Tuning a nanobody against a Dulem virus 194 nonstructural protein

The starting design is a 113-residue nanobody that lies against a nonstructural protein of Dulem virus 194, possibly a single domain of it, mainly through its CDR1 and CDR3 loops.

Target sequence: MSNLYVFRDTVSGNTGDVFQAANDAVMRRSCTRSLASASPEIAHDTVVLCIGTLEFDVDNVPIVRSSPPRIALSGSSPDVDLVRDQLMREANRYLFNDGGVDDEA

Starting nanobody: QVQLQESGGGLVQAGGSLRLSCAASGNFLVPYLMGWYRQAPGKEREFVAAIDYDGDTHYADSVKGRFTISRDNAKNTVYLQMNSLKPEDTAVYYCASILDGYWGQGTQVTVSS

Here is the predicted structure of the unmutated complex.
């Protein structure tokens, strides 16, 4: 069983594609980086909504169970800001400065 | 989530100019830090230029004064204007969303003498 999520811009009402993760903790680990990597103005207005679950029956047929949308992560969370600060410090240290920046794959 | 598509590469004579474009798609999040890297045959990928959402830019020493990075946040697109091209600029140029670690497929730039 997996949860189903979308990114949603709370100002425009735009939503992204549906994606799945095993649970909120797995979703938050990856989505916090995505929000931290985006511009702060857009990230602050963005949430990740949980909109349902994906289950499989005894014959491995997928069953989508929708639910009332709930906010599972806010782009205004302090954790997003902390990760952004870390990513920017790493970029300044290794990307733009001499002596190690060109180690990017 | 994010897909990056480069365009504008090609063959140009030394001293010429090219303009590369990189369009980001796949979601509405505008990447904070976009950049260009390049890889010549038999060499490691190297940093070329980056621009953040606020318009602050970073350049490798080898391209300063010749290349200009810019962005159009409304179109979610980044540009690299390459002037005074040299044969040493010959490479595959990759667009990157640097903080995400996402890369484009690359576009070939060939500068003939």
């Amino acid at each position: 069983m997996s949860n189903l999520y979308v990114f949603r811009d709370t100002v425009s009402g735009n939503t992204g594609d549906v994606f799945q993760a095993a649970n909120d903790a797995v979703m938050r680990r990856s989505c916090t980086r995505s929000l931290a990597s985006a511009s702060p103005e857009i990230a602050h207005d963005t949430v990740v909504l949980c909109i349902g679950t994906l289950e499989f029956d005894v014959d491995n047929v997928p069953i989508v169970r929708s639910s009332p949308p709930r906010i599972a992560l806010s782009g205004s969370s302090p954790d997003v800001d902390l990760v952004r600060d870390q990513l920017m410090r790493e970029a300044n240290r290794y990307l733009f400065n001499d002596g190690g920046v060109d180690d990017e794959a | 989530q994010v897909q990056l598509q480069e365009s504008g590469g090609g063959l140009v004579q030394a001293g010429g100019s090219l303009r590369l474009s990189c369009a980001a798609s796949g979601n509405f999040l505008v990447p904070y830090l976009m950049g260009w890297y390049r890889q010549a045959p038999g060499k490691e990928r190297e940093f070329v230029a980056a621009i953040d959402y606020d318009g602050d830019t970073h350049y490798a020493d080898s391209v300063k004064g010749r290349f200009t990075i810019s962005r159009d946040n409304a179109k979610n697109t980044v540009y690299l204007q390459m002037n005074s091209l040299k044969p040493e600029d010959t490479a595959v140029y990759y667009c990157a969303s640097i903080l995400d670690g996402y890369w484009g497929q690359g576009t070939q730039v060939t500068v003939s003498s």

Residues are numbered sequentially along each chain, without an antibody numbering scheme. In CDR1, F28 and L29 meet the strand carrying target F7, while the backbones of V30 and Y32 hydrogen-bond to target S39 and S37, respectively. CDR3 reaches the helices bearing target S37 and M88, and CDR2 touches target S39 and F96. All structures here are predicted, and every effect comes from comparing computed interfaces, not from measurement. Each trial makes replacements in the parent, the best nanobody so far.

The first trial is L29F/H58Y. L29 sits among target F7, L35, A38 and T46, and H58 in CDR2 rests on target F96. The variant ranks level with the parent, which stays. F29 adds target I42, but Y58 gives up target F96, so a gain and a loss may cancel.

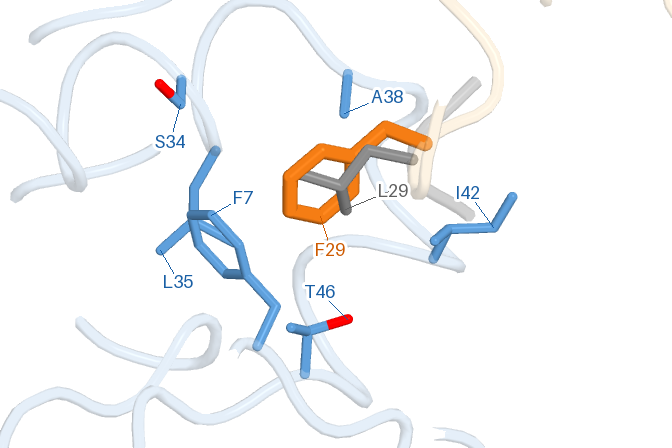
L29F, with the old side chain gray, the new one orange, and target residues including F7, L35 and I42 blue. Only one of the repeated predictions is pictured each time, with dashes for its possible hydrogen bonds; the text goes by what most predictions agree on, which may be fewer bonds.

Next comes L99N in CDR3. The leucine lies against target S37, L87 and M88, and its backbone hydrogen-bonds to target R33 and S37. The replacement is expected to hurt. Asparagine loses target M88 and the bond to target S37, and its polar amide probably suits this greasy patch poorly.

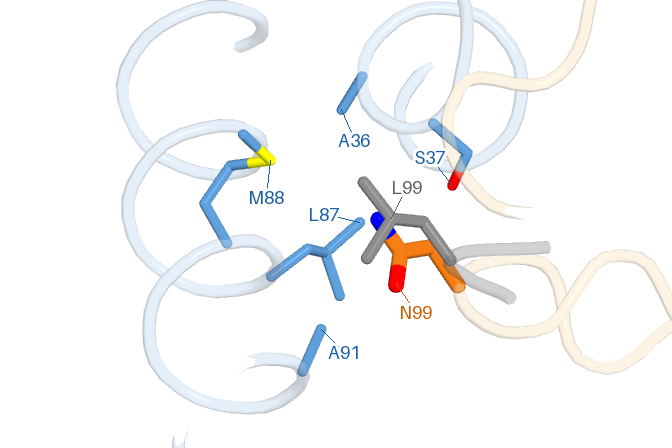
L99N beside target S37, L87 and M88.

Y53N/I98T changes a CDR2 tyrosine touching target S39 and a CDR3 isoleucine grazing target L95. This pair ranks worse. The binder cannot be placed reliably, so there are no new contacts to interpret, and neither replacement can be singled out.

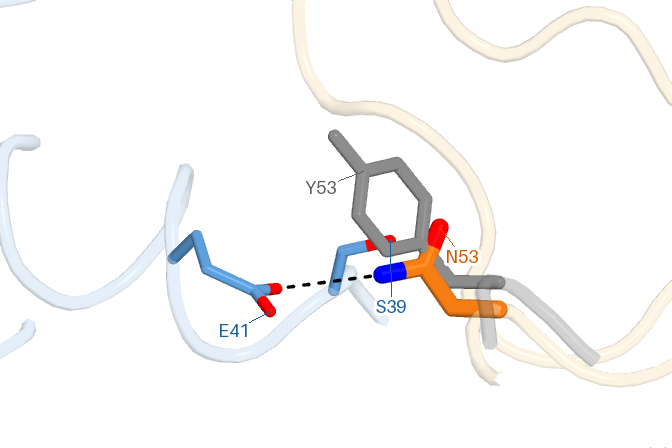
Y53N near target S39 and E41.

F28Y adds a hydroxyl to a ring that spans target F7, R8, D9, N14, T15, I42 and T46. It is predicted to impair binding. Tyrosine hydrogen-bonds to the backbone of target R8 but leaves target N14, T15 and I42, perhaps because the longer side chain must shift to fit.

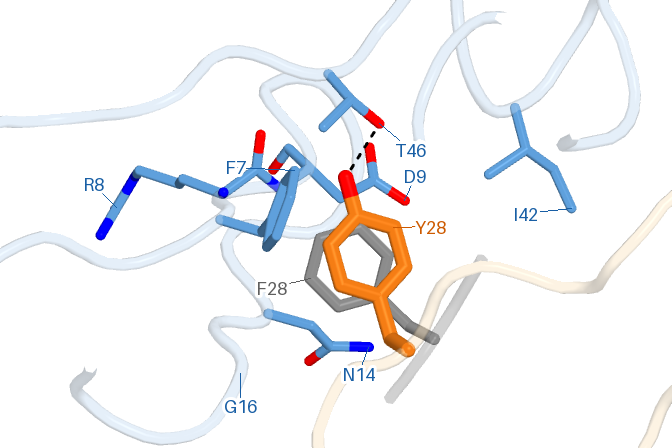
F28Y among target F7, R8, D9 and N14.

Y102K replaces a CDR3 residue with no consistent hold on the target. The design ranks better and becomes the parent. Lysine makes no lasting contact either, so the contacts do not explain the gain.

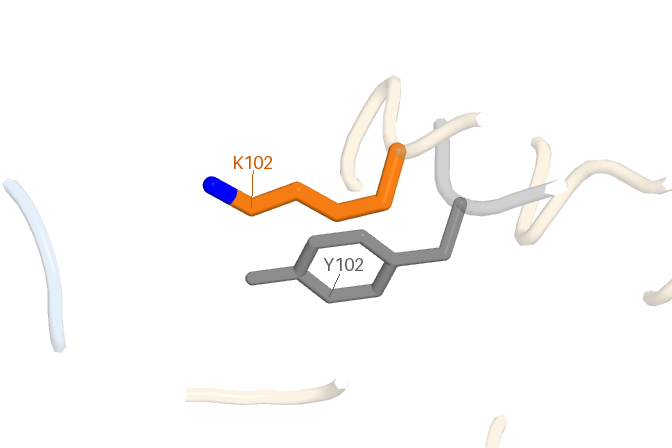
Y102K, with no target residue near enough to draw.

F28M/Y53M swaps two rings for flexible chains, one beside target F7 and N14, the other on target S39. The result is expected to be a weaker binder. M28 loses target I42 and T46 while gaining target G16, and M53 still reaches target S39. Either replacement could be responsible.

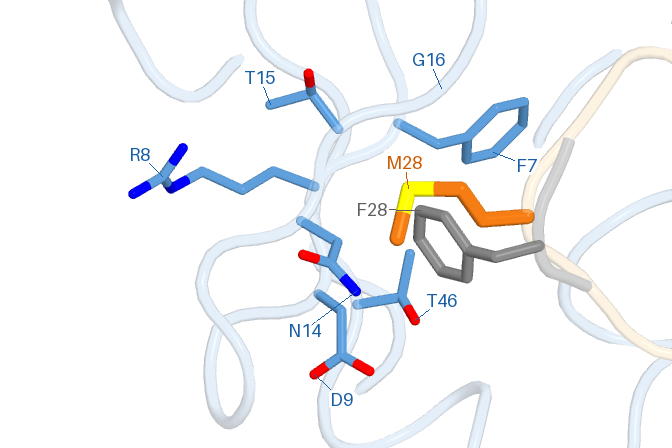
F28M among target F7, D9, N14 and G16.

F28I puts a branched aliphatic side chain in place of the ring bridging the target's F7 strand and N14 loop. Predicted binding is essentially unchanged. Isoleucine touches only target F7, R8 and D9, which suggests that the ring's broad coverage is dispensable.

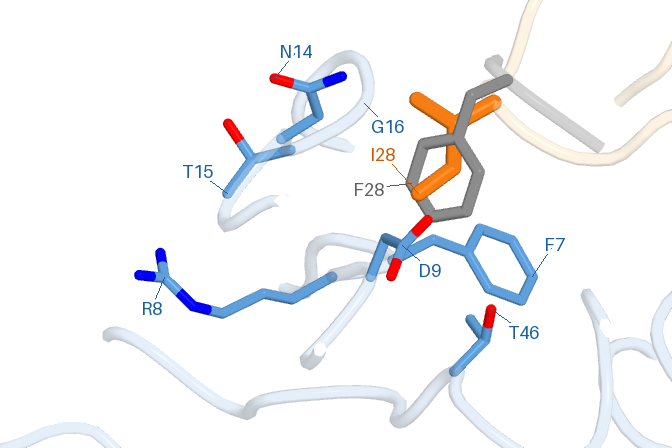
F28I beside target F7, R8 and D9.

Y53H tries a smaller, more polar ring where tyrosine leans on target S39. This is expected to reduce affinity. Histidine keeps that contact and adds a hydrogen bond there, but binder Q1 loses target F7 and binder D100 loses its backbone bond to target R33. Tyrosine may support the overall fit better.

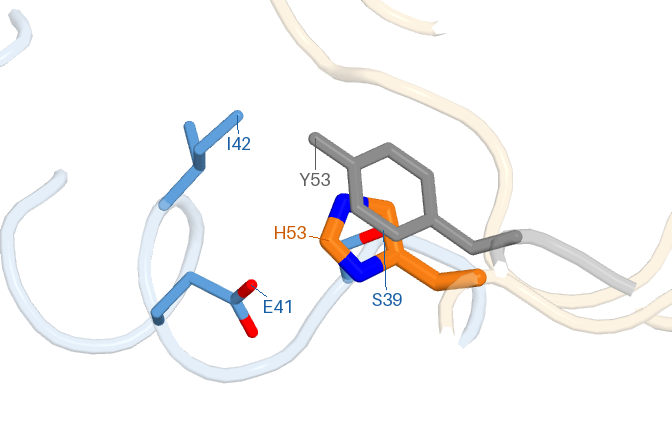
Y53H beside target S39, E41 and I42.

F28L/Y59E alters the ring by target F7 and N14 again, along with a CDR2 tyrosine that just brushes target D98. The ranking hardly moves, and the parent is kept. L28 touches target F7, N14, T15 and G16, while E59 finds no regular partner. Again, position 28 seems not to need a ring.

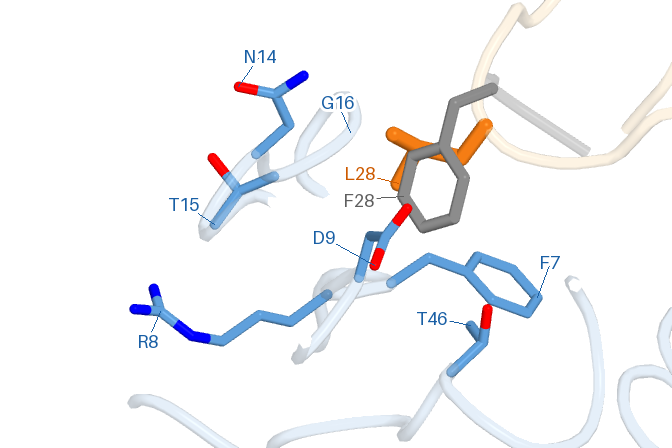
F28L beside target F7, N14, T15 and G16.

L99P targets the leucine that meets target L87 and M88 and bonds through its backbone to target R33 and S37. It ranks far worse, and no dependable binding arrangement emerges. Proline lacks an amide hydrogen and restricts the backbone, either of which could disrupt this loop's attachment.

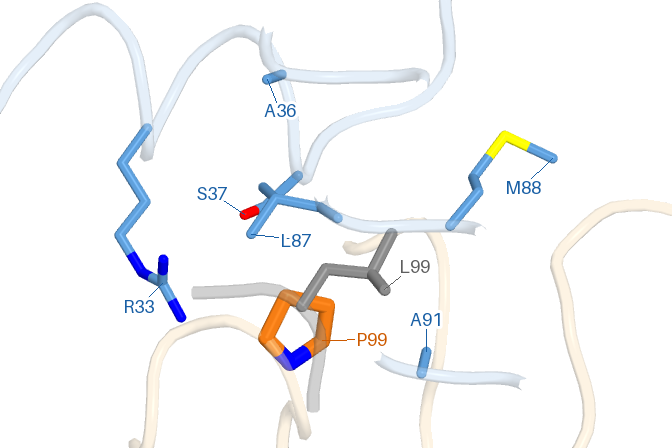
L99P near target R33, S37, L87 and M88.

F28T places a small polar residue where the ring covers target F7, D9, N14 and their neighbors. The replacement is predicted to improve binding and is carried forward. Threonine touches just target N14 and T15, but binder G26 gains a backbone-to-backbone hydrogen bond with target D17, binder N27 meets target F7, and binder Q1 reaches target F19. Removing bulk probably lets the surrounding loop settle against the target.

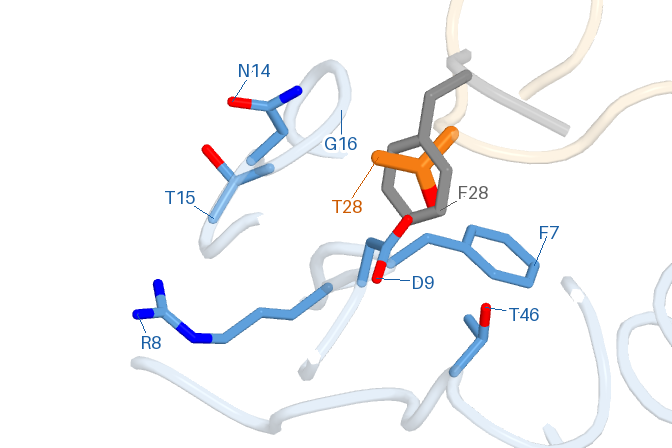
F28T near target F7, N14 and T15.

L99Y/D100I changes the leucine on target S37, L87 and M88 and the aspartate whose backbone bonds to target R33 and S37. Together they are expected to hurt badly. Y99 adds target A91 and I100 adds target S34, but of the pair's backbone bonds only the one from position 99 to target R33 survives. Bulkier side chains may displace the loop, though their separate effects are unknown.

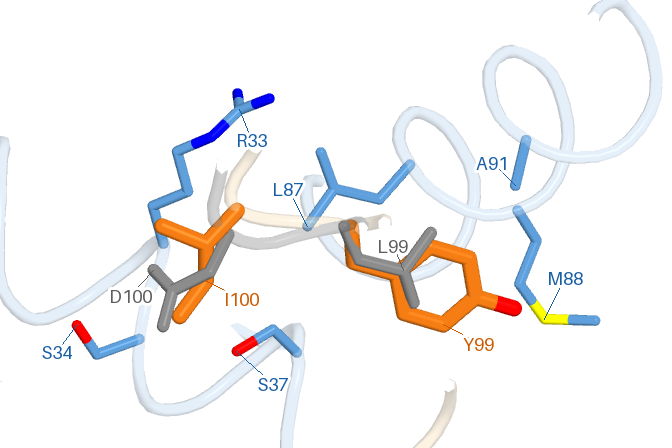
L99Y/D100I among target R33, S34, S37, L87 and M88.

T28F/L29F makes two neighbors aromatic: T28, on target N14 and T15, and L29, among target F7, S34, L35, A38 and T46. The variant is expected to be a much weaker binder. F28 spreads widely and F29 keeps leucine's partners, yet the bond from binder G26 to target D17 and the contact of binder N27 with target F7 vanish. This fits the idea that bulk at 28 holds the loop away, although F29 may contribute.

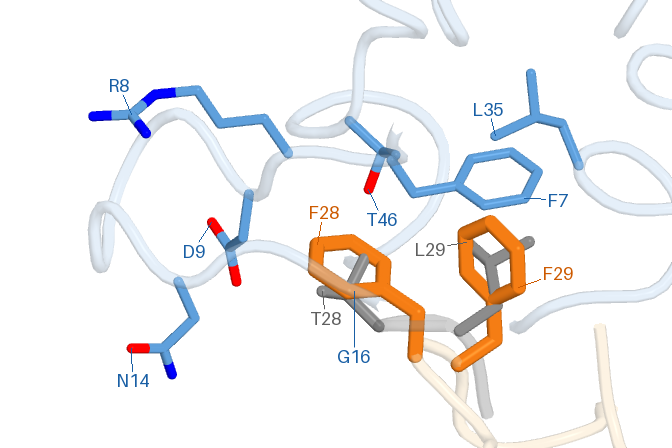
T28F/L29F among target F7, D9, N14 and L35.

G26A adds a methyl group to the CDR1 residue whose backbone pairs with target D17. It ranks worse. The bond persists, but binder Q1 loses target F19 and contacts shift around target L95 and F96. Glycine's small size or backbone freedom may matter here.

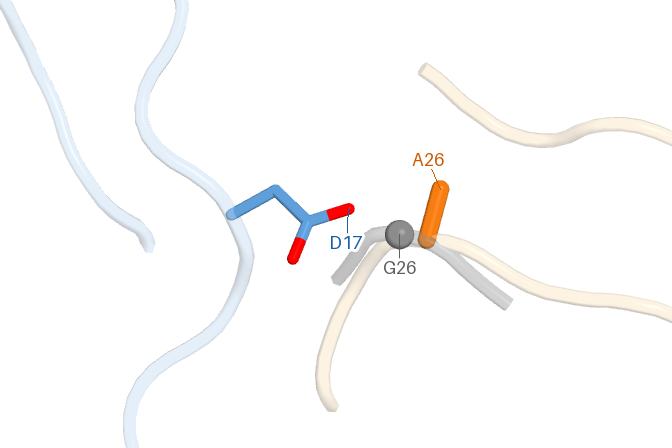
G26A beside target D17.

In CDR2, T57Y/H58K replaces a threonine with no stable partner and a histidine resting on target L95 and F96. The pair is expected to enhance affinity, and both replacements enter the parent. K58 hydrogen-bonds to the backbone of target Y94 and touches target L95 and D102, while Y57 only skims target L95. A long, positive side chain plausibly suits the exposed carbonyls at this helix end and the acidic tail beyond, but the trial does not separate the two replacements.

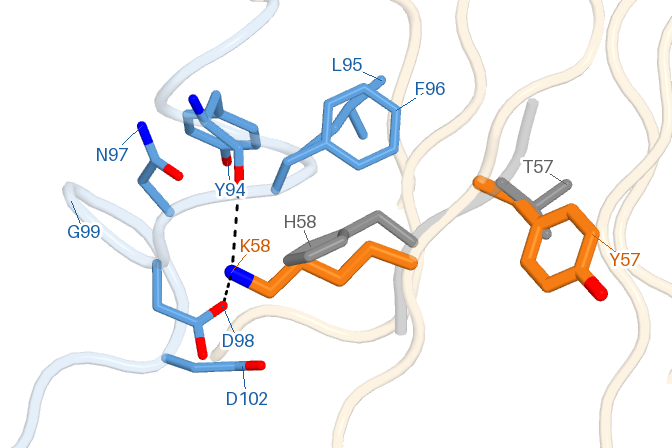
T57Y/H58K near target Y94, L95, F96 and D102.

G26K brings a long, charged side chain to the glycine bonded to target D17. It is predicted to impair binding severely. Despite the opposite charges, lysine forms no persistent contact, and the backbone bond disappears. As with alanine, the loop seems to accommodate a side chain poorly here.

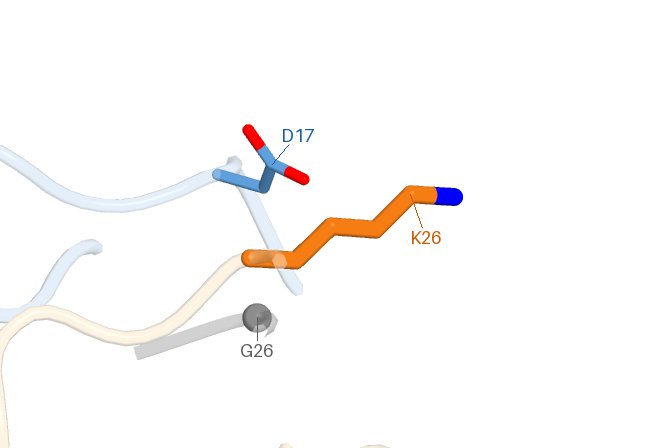
G26K near target D17.

D52N/G101K changes a CDR2 aspartate against target L95 and a CDR3 glycine that stays clear of the target. The combination is expected to help and is adopted. N52 keeps target L95, and binder A50 gains target Y94. A neutral amide may be easier to hold against leucine, but K101 sits near the like-charged target R33, and the source of the gain is unresolved.

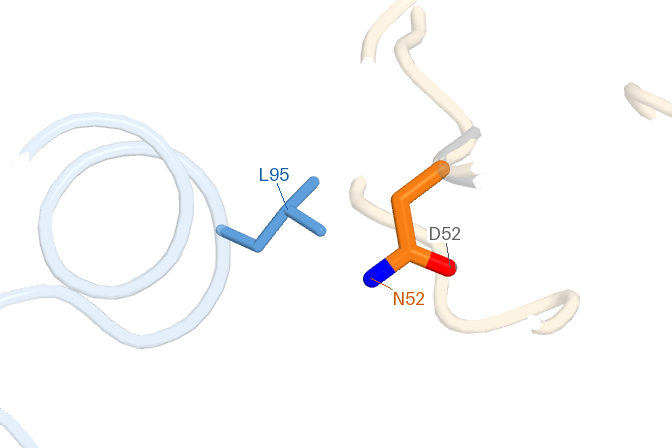
D52N beside target L95.

T28F/K58Y replaces the threonine on target D9, N14 and T15 and the lysine that hydrogen-bonds to target Y94 and N97. The design ranks far worse. F28 regains its wide footprint while binder G26 again loses target D17, and Y58 touches target F96 without either of lysine's bonds. Both losses probably count, in unknown proportion.

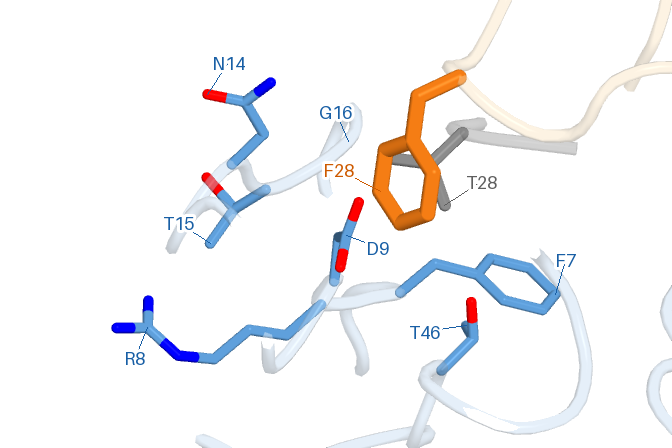
T28F among target F7, R8, D9 and N14.

The best design overall carries F28T/D52N/T57Y/H58K/G101K/Y102K. It ranks far better than the start and has a confidently predicted interface.

Final nanobody: QVQLQESGGGLVQAGGSLRLSCAASGNTLVPYLMGWYRQAPGKEREFVAAINYDGDYKYADSVKGRFTISRDNAKNTVYLQMNSLKPEDTAVYYCASILDKKWGQGTQVTVSS

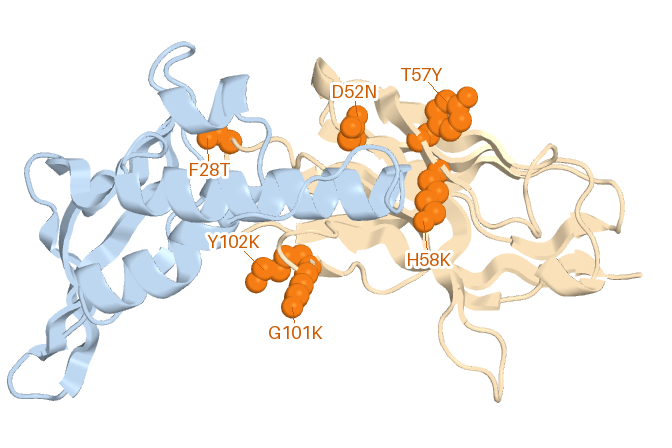
The final complex, with the target pale blue, the binder pale orange, and side chains that differ from the start as orange spheres.

For this target, the predictions favor a close-lying CDR1. That means glycine at binder position 26 to pair with target D17, a small residue such as threonine at 28, and a hydrophobic one at 29 against target F7 and L35, with the backbones of binder V30 and Y32 bonded to target S39 and S37. They also favor tyrosine at 53 by target S39 and leucine at 99 against target L87, with its backbone bonded to target R33. Around target Y94 and L95, the preferred binder offers a nonpolar surface edged by N52, Y57 and K58. Those three replacements, like K101, were only tested in pairs, and the benefit of K102 is unexplained.

The predictions argue against side chains at 26, aromatic rings at 28, asparagine or proline at 99, histidine at 53, and enlarging 99 and 100 together. Extra side-chain contact tends to be a poor trade here when it costs backbone hydrogen bonds.